User: What surface does this 71-residue minibinder cover on its target, a Dabb family protein from Geodermatophilaceae?

Target: MIMHLVTFTWRPDVTNDDVVAVIEGLTSLPAQIPELLSYSFGPDLGLREGNADFAVAAALDSPESLPAYLDHPEHVRILKEFIAPLVASRQAVQIDIPADTAI

Starting binder: MSLLERAMELLREIARTEDPEEFEARAEEMLRLLREIERSIEESPDMAEARRAYDPIRQLLEQWIREMRAR

Computed backbone of the complex, before any changes:
Amino acid sequence: MIMHLVTFTWRPDVTNDDVVAVIEGLTSLPAQIPELLSYSFGPDLGLREGNADFAVAAALDSPESLPAYLDHPEHVRILKEFIAPLVASRQAVQIDIPADTAI
Amino acid sequence: MSLLERAMELLREIARTEDPEEFEARAEEMLRLLREIERSIEESPDMAEARRAYDPIRQLLEQWIREMRAR
């Protein structure tokens, strides 16, 4: 099982309404992408200076399942229309997690 | 209308609220709605997934409250 982790740092001109649109779009994805074993996202909690602004965490059963998420037409649309215009920087990683992880 | 749909509509209203007194009133309304949602989630057989659907909304509201207080 893998965890696909992404962080975003927003541009300075991003508004609260922009971030609501992102959350609304991402909330719609789990019902459409059965390969997503879990899907969590949200704004940074502000516990440390220097953190990114927003994160997405997607669990999938294998690396071979990642394209079912990344290339899904609705994910591509949401990324292109709602997320990409807001992003100053993006970091991403995929890590192995135990297959019996509670997610 | 679903609880998620109600929460998203109220979140959009709060996002567009510039007046501090209106913001505070609407933020309190959202906090009451989130408590109602929490009670509904406790009755759900799939509690973890239900909580994940509402966590981003709560987290964003809490961020905005902290920002308003810092002004």

Expert: It covers a target helix bearing N16, D17, V19, V20, I23 and E24, plus a strand and loop around F41, P43 and L45, using its own helices 1 and 3. All structures and outcomes here are computed rather than measured.

User: With the starting binder as the current lead, evaluate the predicted effect of R12W+L60W on affinity.

Expert: Predicted affinity falls sharply. Binder R12, on helix 1, touches target V20 and forms a salt bridge with E24, while binder L60, on helix 3, nestles among target V19, V20, I23 and P43. The candidate has no reliable pose. Lost charge pairing or crowding by tryptophan could be responsible.

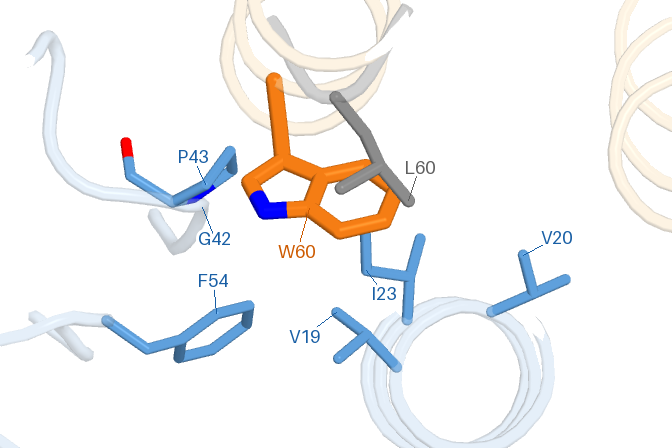
L60W laid onto the earlier pose near target V19, V20, I23 and P43, with the old side chain gray, the new orange and target residues blue. These views use one predicted model apiece and draw its polar contacts as dashes; the discussion ignores those that don't recur across predictions.

User: Is A15V expected to weaken or strengthen binding?

Expert: It greatly weakens predicted binding. Binder A15, on helix 1, sits against target N16 and D17, and with valine the pose becomes uncertain. This spot probably lacks room for a branched side chain.

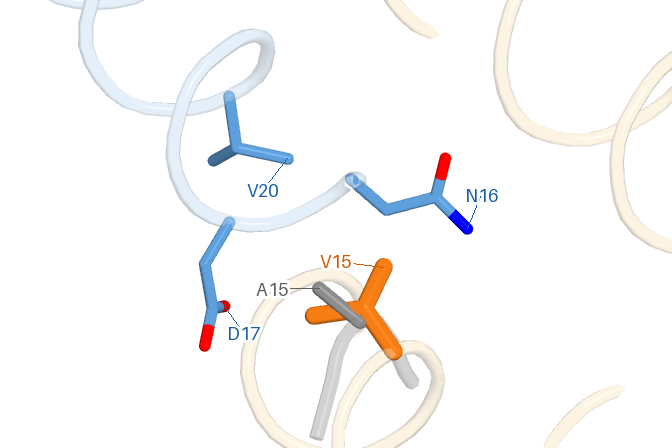
A15V beside target N16, D17 and V20.

User: Claim: P56L+R66M is a better predicted binder than the current lead. Agree or disagree?

Expert: Disagree; it is predicted to bind worse. On helix 3, leucine keeps proline's contacts with target I23 and F41 and adds P43, but methionine loses arginine's hydrogen bond to the target L45 backbone. Binder L60 also leaves target V19. Gains elsewhere, including a hydrogen bond from binder Q59 to the target P43 backbone, apparently fail to compensate.

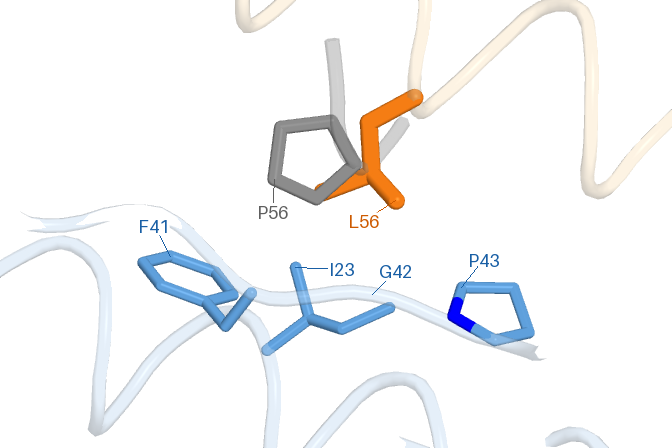
P56L near target I23, F41 and P43.

User: Is L60Q+W64L expected to bind worse?

Expert: Yes, far worse in the prediction, with no dependable pose. Glutamine puts a polar group where binder L60 meets a hydrophobic patch. Binder W64, on helix 3, covers target N16 and V20 and hydrogen-bonds to N16, a bond leucine's side chain cannot make. Either replacement could be costly.

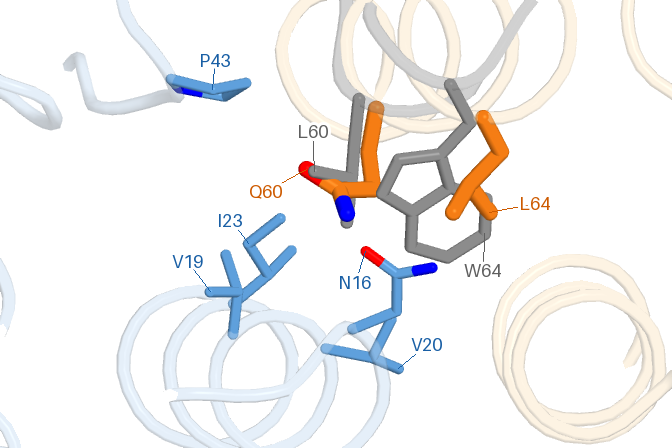
L60Q+W64L with target N16, V19, V20 and I23.

User: Tag the prediction for R16Y+R52N: better, worse or tie.

Expert: Worse, by a large computed margin. Binder R16, on helix 1, forms a salt bridge with target D17. Binder R52, on helix 3, touches target S38 and hydrogen-bonds to the I103 backbone. The candidate cannot be placed confidently, perhaps because tyrosine lacks the charge or asparagine the reach.

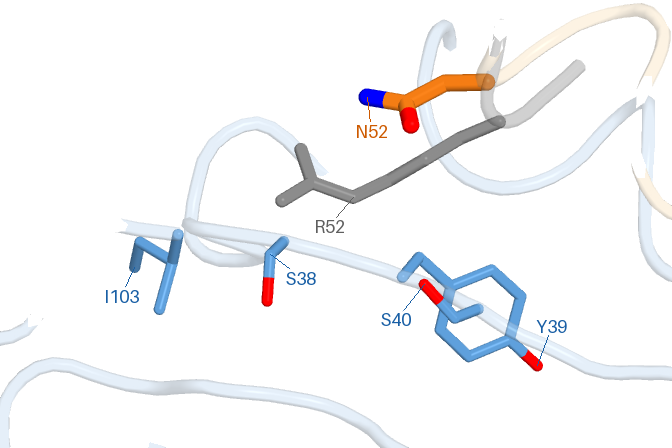
R52N near target S38, Y39 and I103.

User: Is it correct that Q59W+W64Q outperforms the current lead in modelled binding?

Expert: No, it is predicted to underperform badly. Binder Q59, on helix 3, rests on target P43, and binder W64 on target N16 and V20. No trustworthy pose emerges, so added bulk at 59 and the missing ring at 64 both remain possible causes.

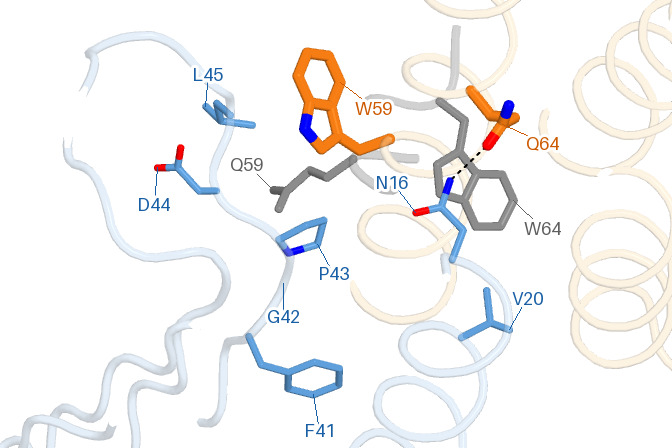
Q59W+W64Q with target N16, V20, P43 and L45.

User: Evaluate the computed effect of Q59R+W64L.

Expert: Predicted affinity decreases. Arginine keeps the contact with target P43 and adds L45, while leucine still touches target N16 but loses the hydrogen bond and the V20 contact. Binder E67 now hydrogen-bonds to target N16, which may be an incomplete substitute for tryptophan's broad ring.

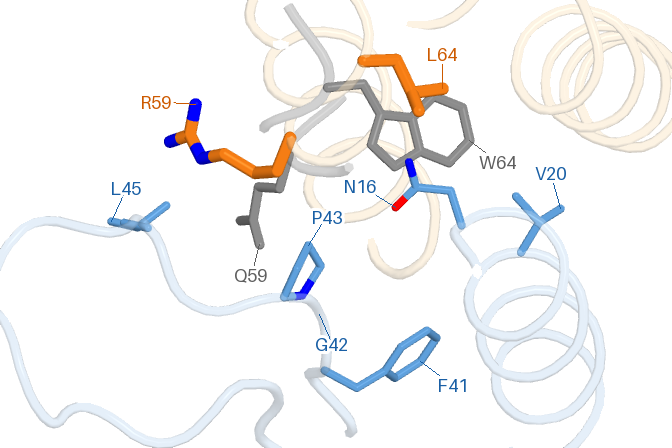
Q59R+W64L with target N16, V20, P43 and L45.

User: Does R12Y+W64T weaken or strengthen modelled binding?

Expert: It weakens predicted binding severely, leaving the pose unresolved. Tyrosine cannot reproduce binder R12's salt bridge with target E24, and threonine is probably too short to span target N16 and V20 as tryptophan does.

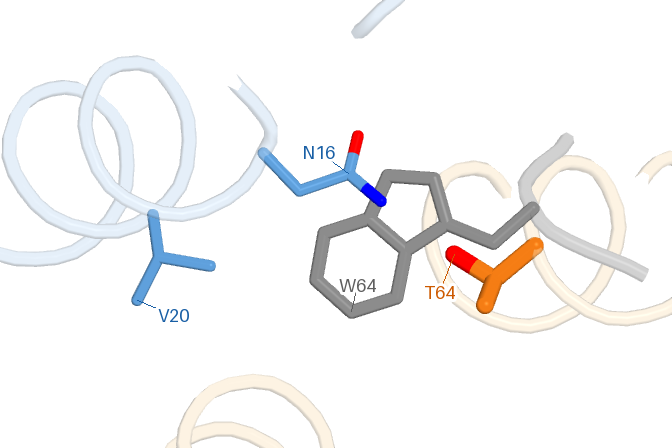
W64T beside target N16 and V20.

User: Claim: R12W+P56V+W64H beats the current lead in predicted binding. Agree?

Expert: Disagree; its modelled binding is far worse. The replacements alter the binder's partners for target E24, for I23 and F41, and for N16 and V20 all at once. No reliable pose results, and their effects cannot be separated.

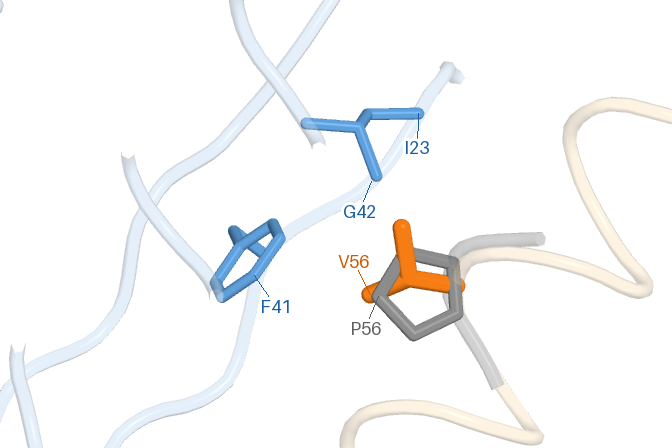
P56V laid onto the earlier pose near target I23, F41 and G42.

User: Is R52F expected to bind worse?

Expert: No, it is predicted to bind better and becomes the current lead. Binder position 52 trades target S38 and the I103 backbone hydrogen bond for P30 and Y39, whose rings plausibly suit phenylalanine. Binder A53 also gains target T27, and binder Q59 gains target L45.

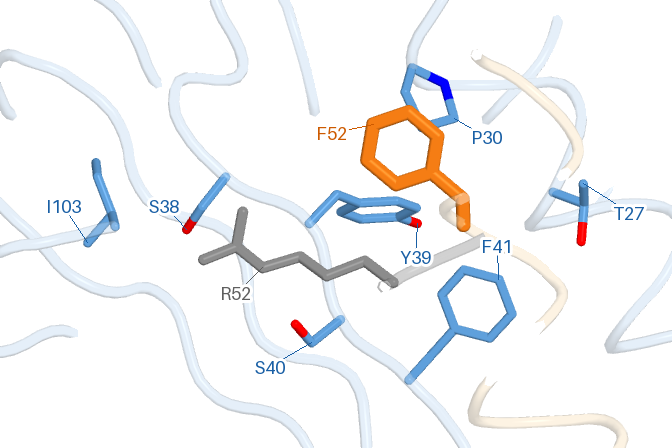
R52F among target P30, S38, Y39 and I103.

User: Tag the prediction for E49F+I57L: better, worse or tie.

Expert: Much worse in predicted binding. On helix 3, binder E49 only grazes target T27 and S28, and phenylalanine finds no stable partner. Binder position 57 just brushes target I23 with either side chain. These contacts do not explain the drop.

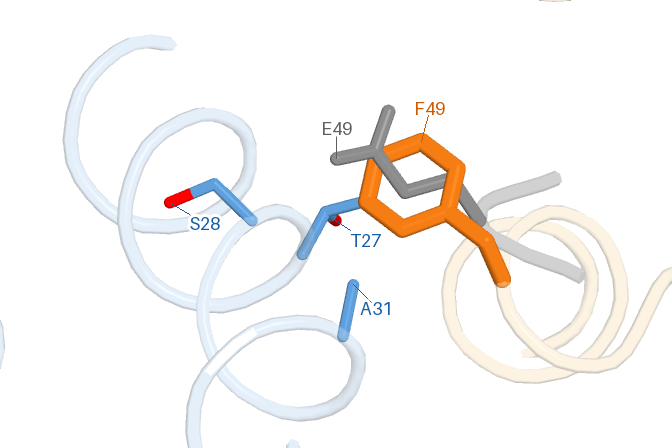
E49F near target T27, S28 and A31.

User: Is it correct that M8F+F52R+D55L is predicted to outperform the current lead?

Expert: No, computed binding is on par, so the current lead stays. On helix 1, phenylalanine keeps methionine's contact with target E24 and adds I23. Arginine at 52 retains target P30, exchanges Y39 for F41 and hydrogen-bonds to the T27 backbone. Binder position 55, on helix 3, has no lasting target contact either way.

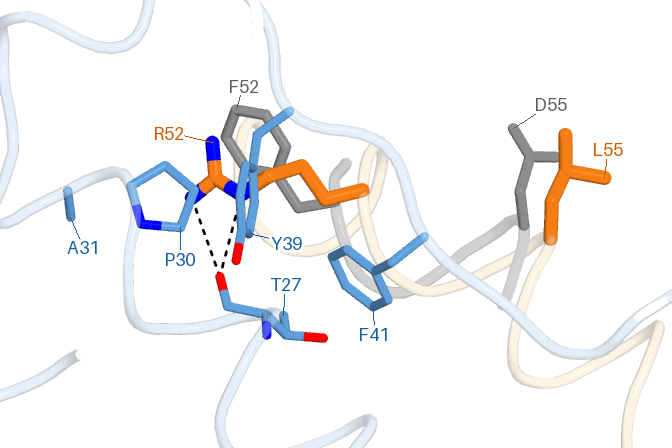
F52R+D55L with target T27, P30, Y39 and F41.

User: Evaluate the predicted effect of P56I.

Expert: Computed affinity drops steeply. Isoleucine touches target I23 and F41 just as proline does, but its neighbours shift: binder F52 moves from target P30 toward S40 and F41, binder A53 loses target T27, and binder L60 loses target V19. Compact proline may seat helix 3 better than larger side chains do.

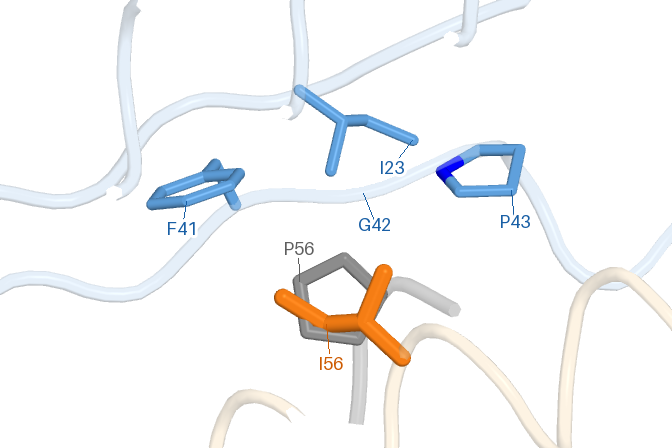
P56I beside target I23, F41 and P43.

User: Does E49F+L60F+Q63S weaken or strengthen predicted binding?

Expert: It is predicted to weaken it greatly, with no clear pose. On helix 3, binder E49 skims target T27 and S28, and binder Q63 skims target P43 and D44, whereas binder L60 sits against target V19, I23 and P43. An aromatic ring may crowd that patch, though E49F also appears in another much poorer candidate.

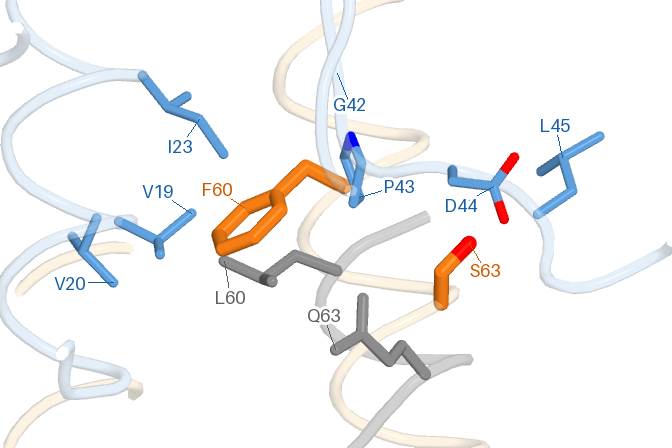
L60F+Q63S laid onto the earlier pose near target V19, I23, P43 and D44.

User: Claim: R6E+M30L+F52R improves on the current lead's predicted binding. Agree?

Expert: Disagree; modelled binding is worse. Binder positions 6, on helix 1, and 30, on helix 2, hold no target contact before or after. Arginine at 52 returns to target S38 and the I103 backbone, leaving P30 and Y39, which plausibly undoes the earlier gain.

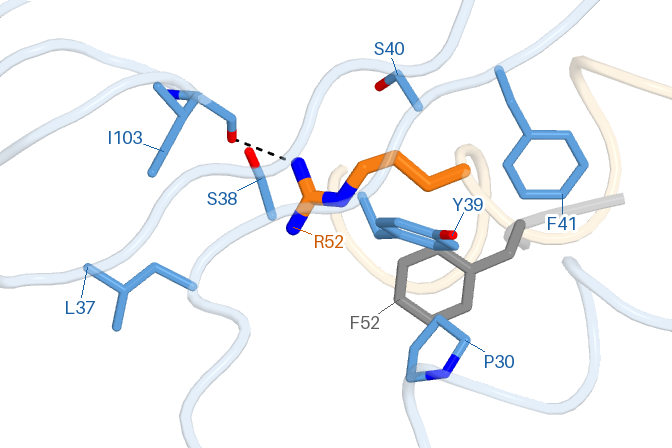
F52R among target P30, S38, Y39 and I103.

User: Is M8R+F52L+Q59I expected to bind worse?

Expert: Yes, its predicted binding is far worse. Despite its opposite charge, arginine hardly reaches target E24, which methionine lies against. Leucine at 52 keeps target P30 and swaps Y39 for T27 and F41, while isoleucine at 59 retains target P43 and L45. Binder L60 loses target I23, so looser packing along the target helix may contribute.

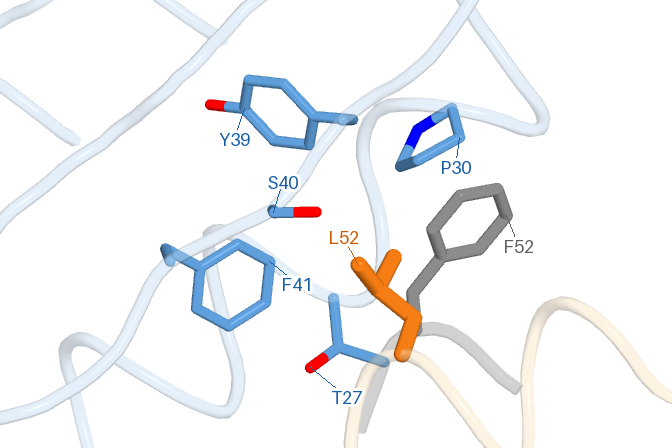
F52L near target T27, P30, Y39 and F41.

User: Tag the prediction for M8F+F52R: better, worse or tie.

Expert: Better in predicted binding, making it the current lead. Binder F8 adds target I23 to the E24 contact, and binder R52 lies against target P30 and F41 instead of P30 and Y39. This candidate differs from the start only by M8F, so phenylalanine earns the credit over the start, probably through added hydrophobic packing. The earlier tie suggests that D55L cancels the gain, for reasons the contacts leave unclear.

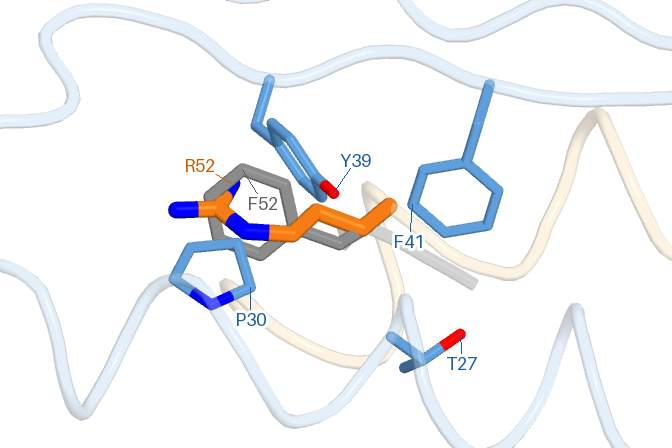
F52R with target T27, P30, Y39 and F41.

User: Is it correct that E67Q outperforms the current lead in computed binding?

Expert: No, it is predicted to be about equal and is not kept. At this helix 3 position, neither side chain consistently touches the target, so the charge appears to matter little here.

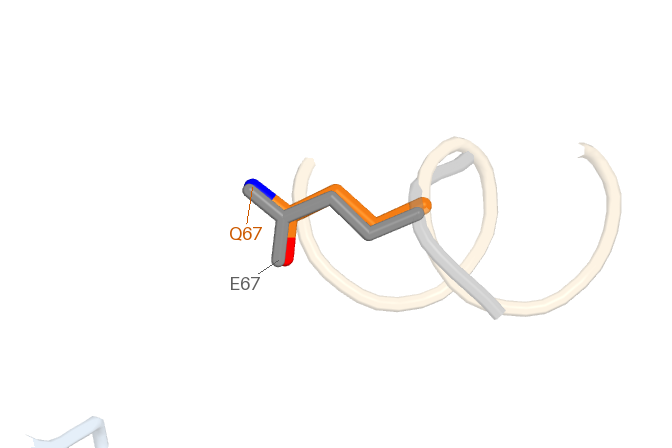
E67Q, with no target residue close enough to draw.

User: Evaluate the computed effect of I14V+E22A+A25R.

Expert: Predicted affinity increases, and this becomes the current lead. Binder positions 14, on helix 1, and 22 and 25, on helix 2, make no sustained target contact before or after. Elsewhere, binder L60 regains target V20, binder Q63 meets target P43, and binder R66 hydrogen-bonds to the target L45 backbone. Binder R52, A53 and Q59 lose target P30, T27 and L45, respectively. The helices may settle differently, but no single replacement can be credited.

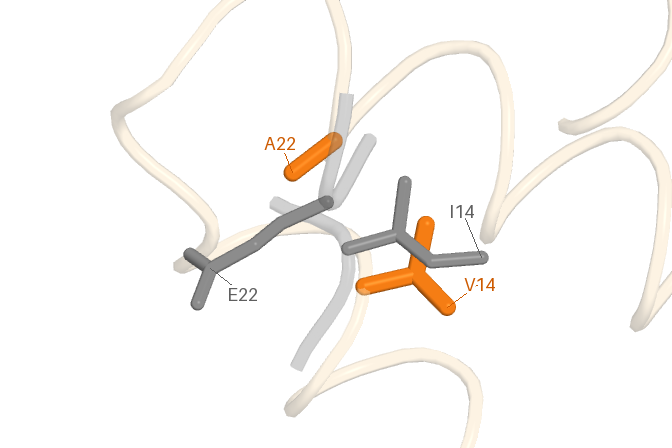
I14V+E22A, with no target residue close enough to draw.

User: Which design is best overall?

Expert: The one carrying M8F+I14V+E22A+A25R. It is predicted to bind far better than the start, with a confidently modelled interface.

Final binder: MSLLERAFELLREVARTEDPEAFERRAEEMLRLLREIERSIEESPDMAEARRAYDPIRQLLEQWIREMRAR

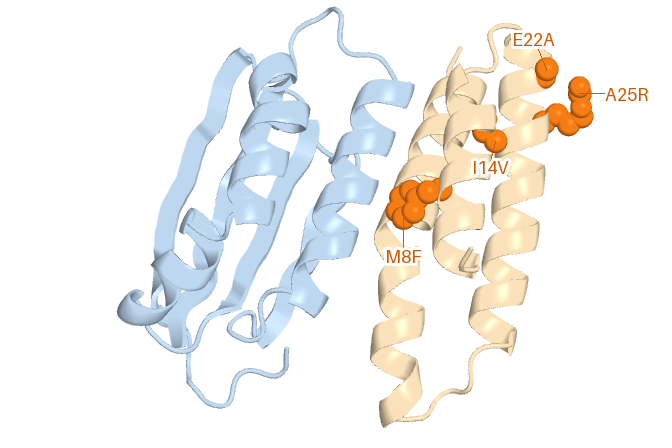
The whole final complex, with the target pale blue, the binder pale orange and side chains that differ from the start as orange spheres.

User: What does this target want from a binder?

Expert: The predictions favor a closely fitted hydrophobic centre with polar partners at its edges. On binder helix 1, that means aromatic F8 against target I23, E24 and T27, aliphatic L11 on target V20, small A15 beside target N16 and D17, and positive R12 and R16 paired with target E24 and D17.

On binder helix 3, they favor compact P56 against target I23 and F41, aliphatic L60 on target V19, V20 and I23, and W64 covering target V20 while hydrogen-bonding to N16. Binder Q59 and Q63 rest on target P43, and binder R66 reaches the target L45 backbone. Phenylalanine at binder position 52 helps the starting design but is untested alongside F8.

The predictions argue most directly against valine at binder position 15 and isoleucine at 56. They also discourage replacing binder R12, R16, L60, W64 or R66, although that evidence comes only from combined replacements.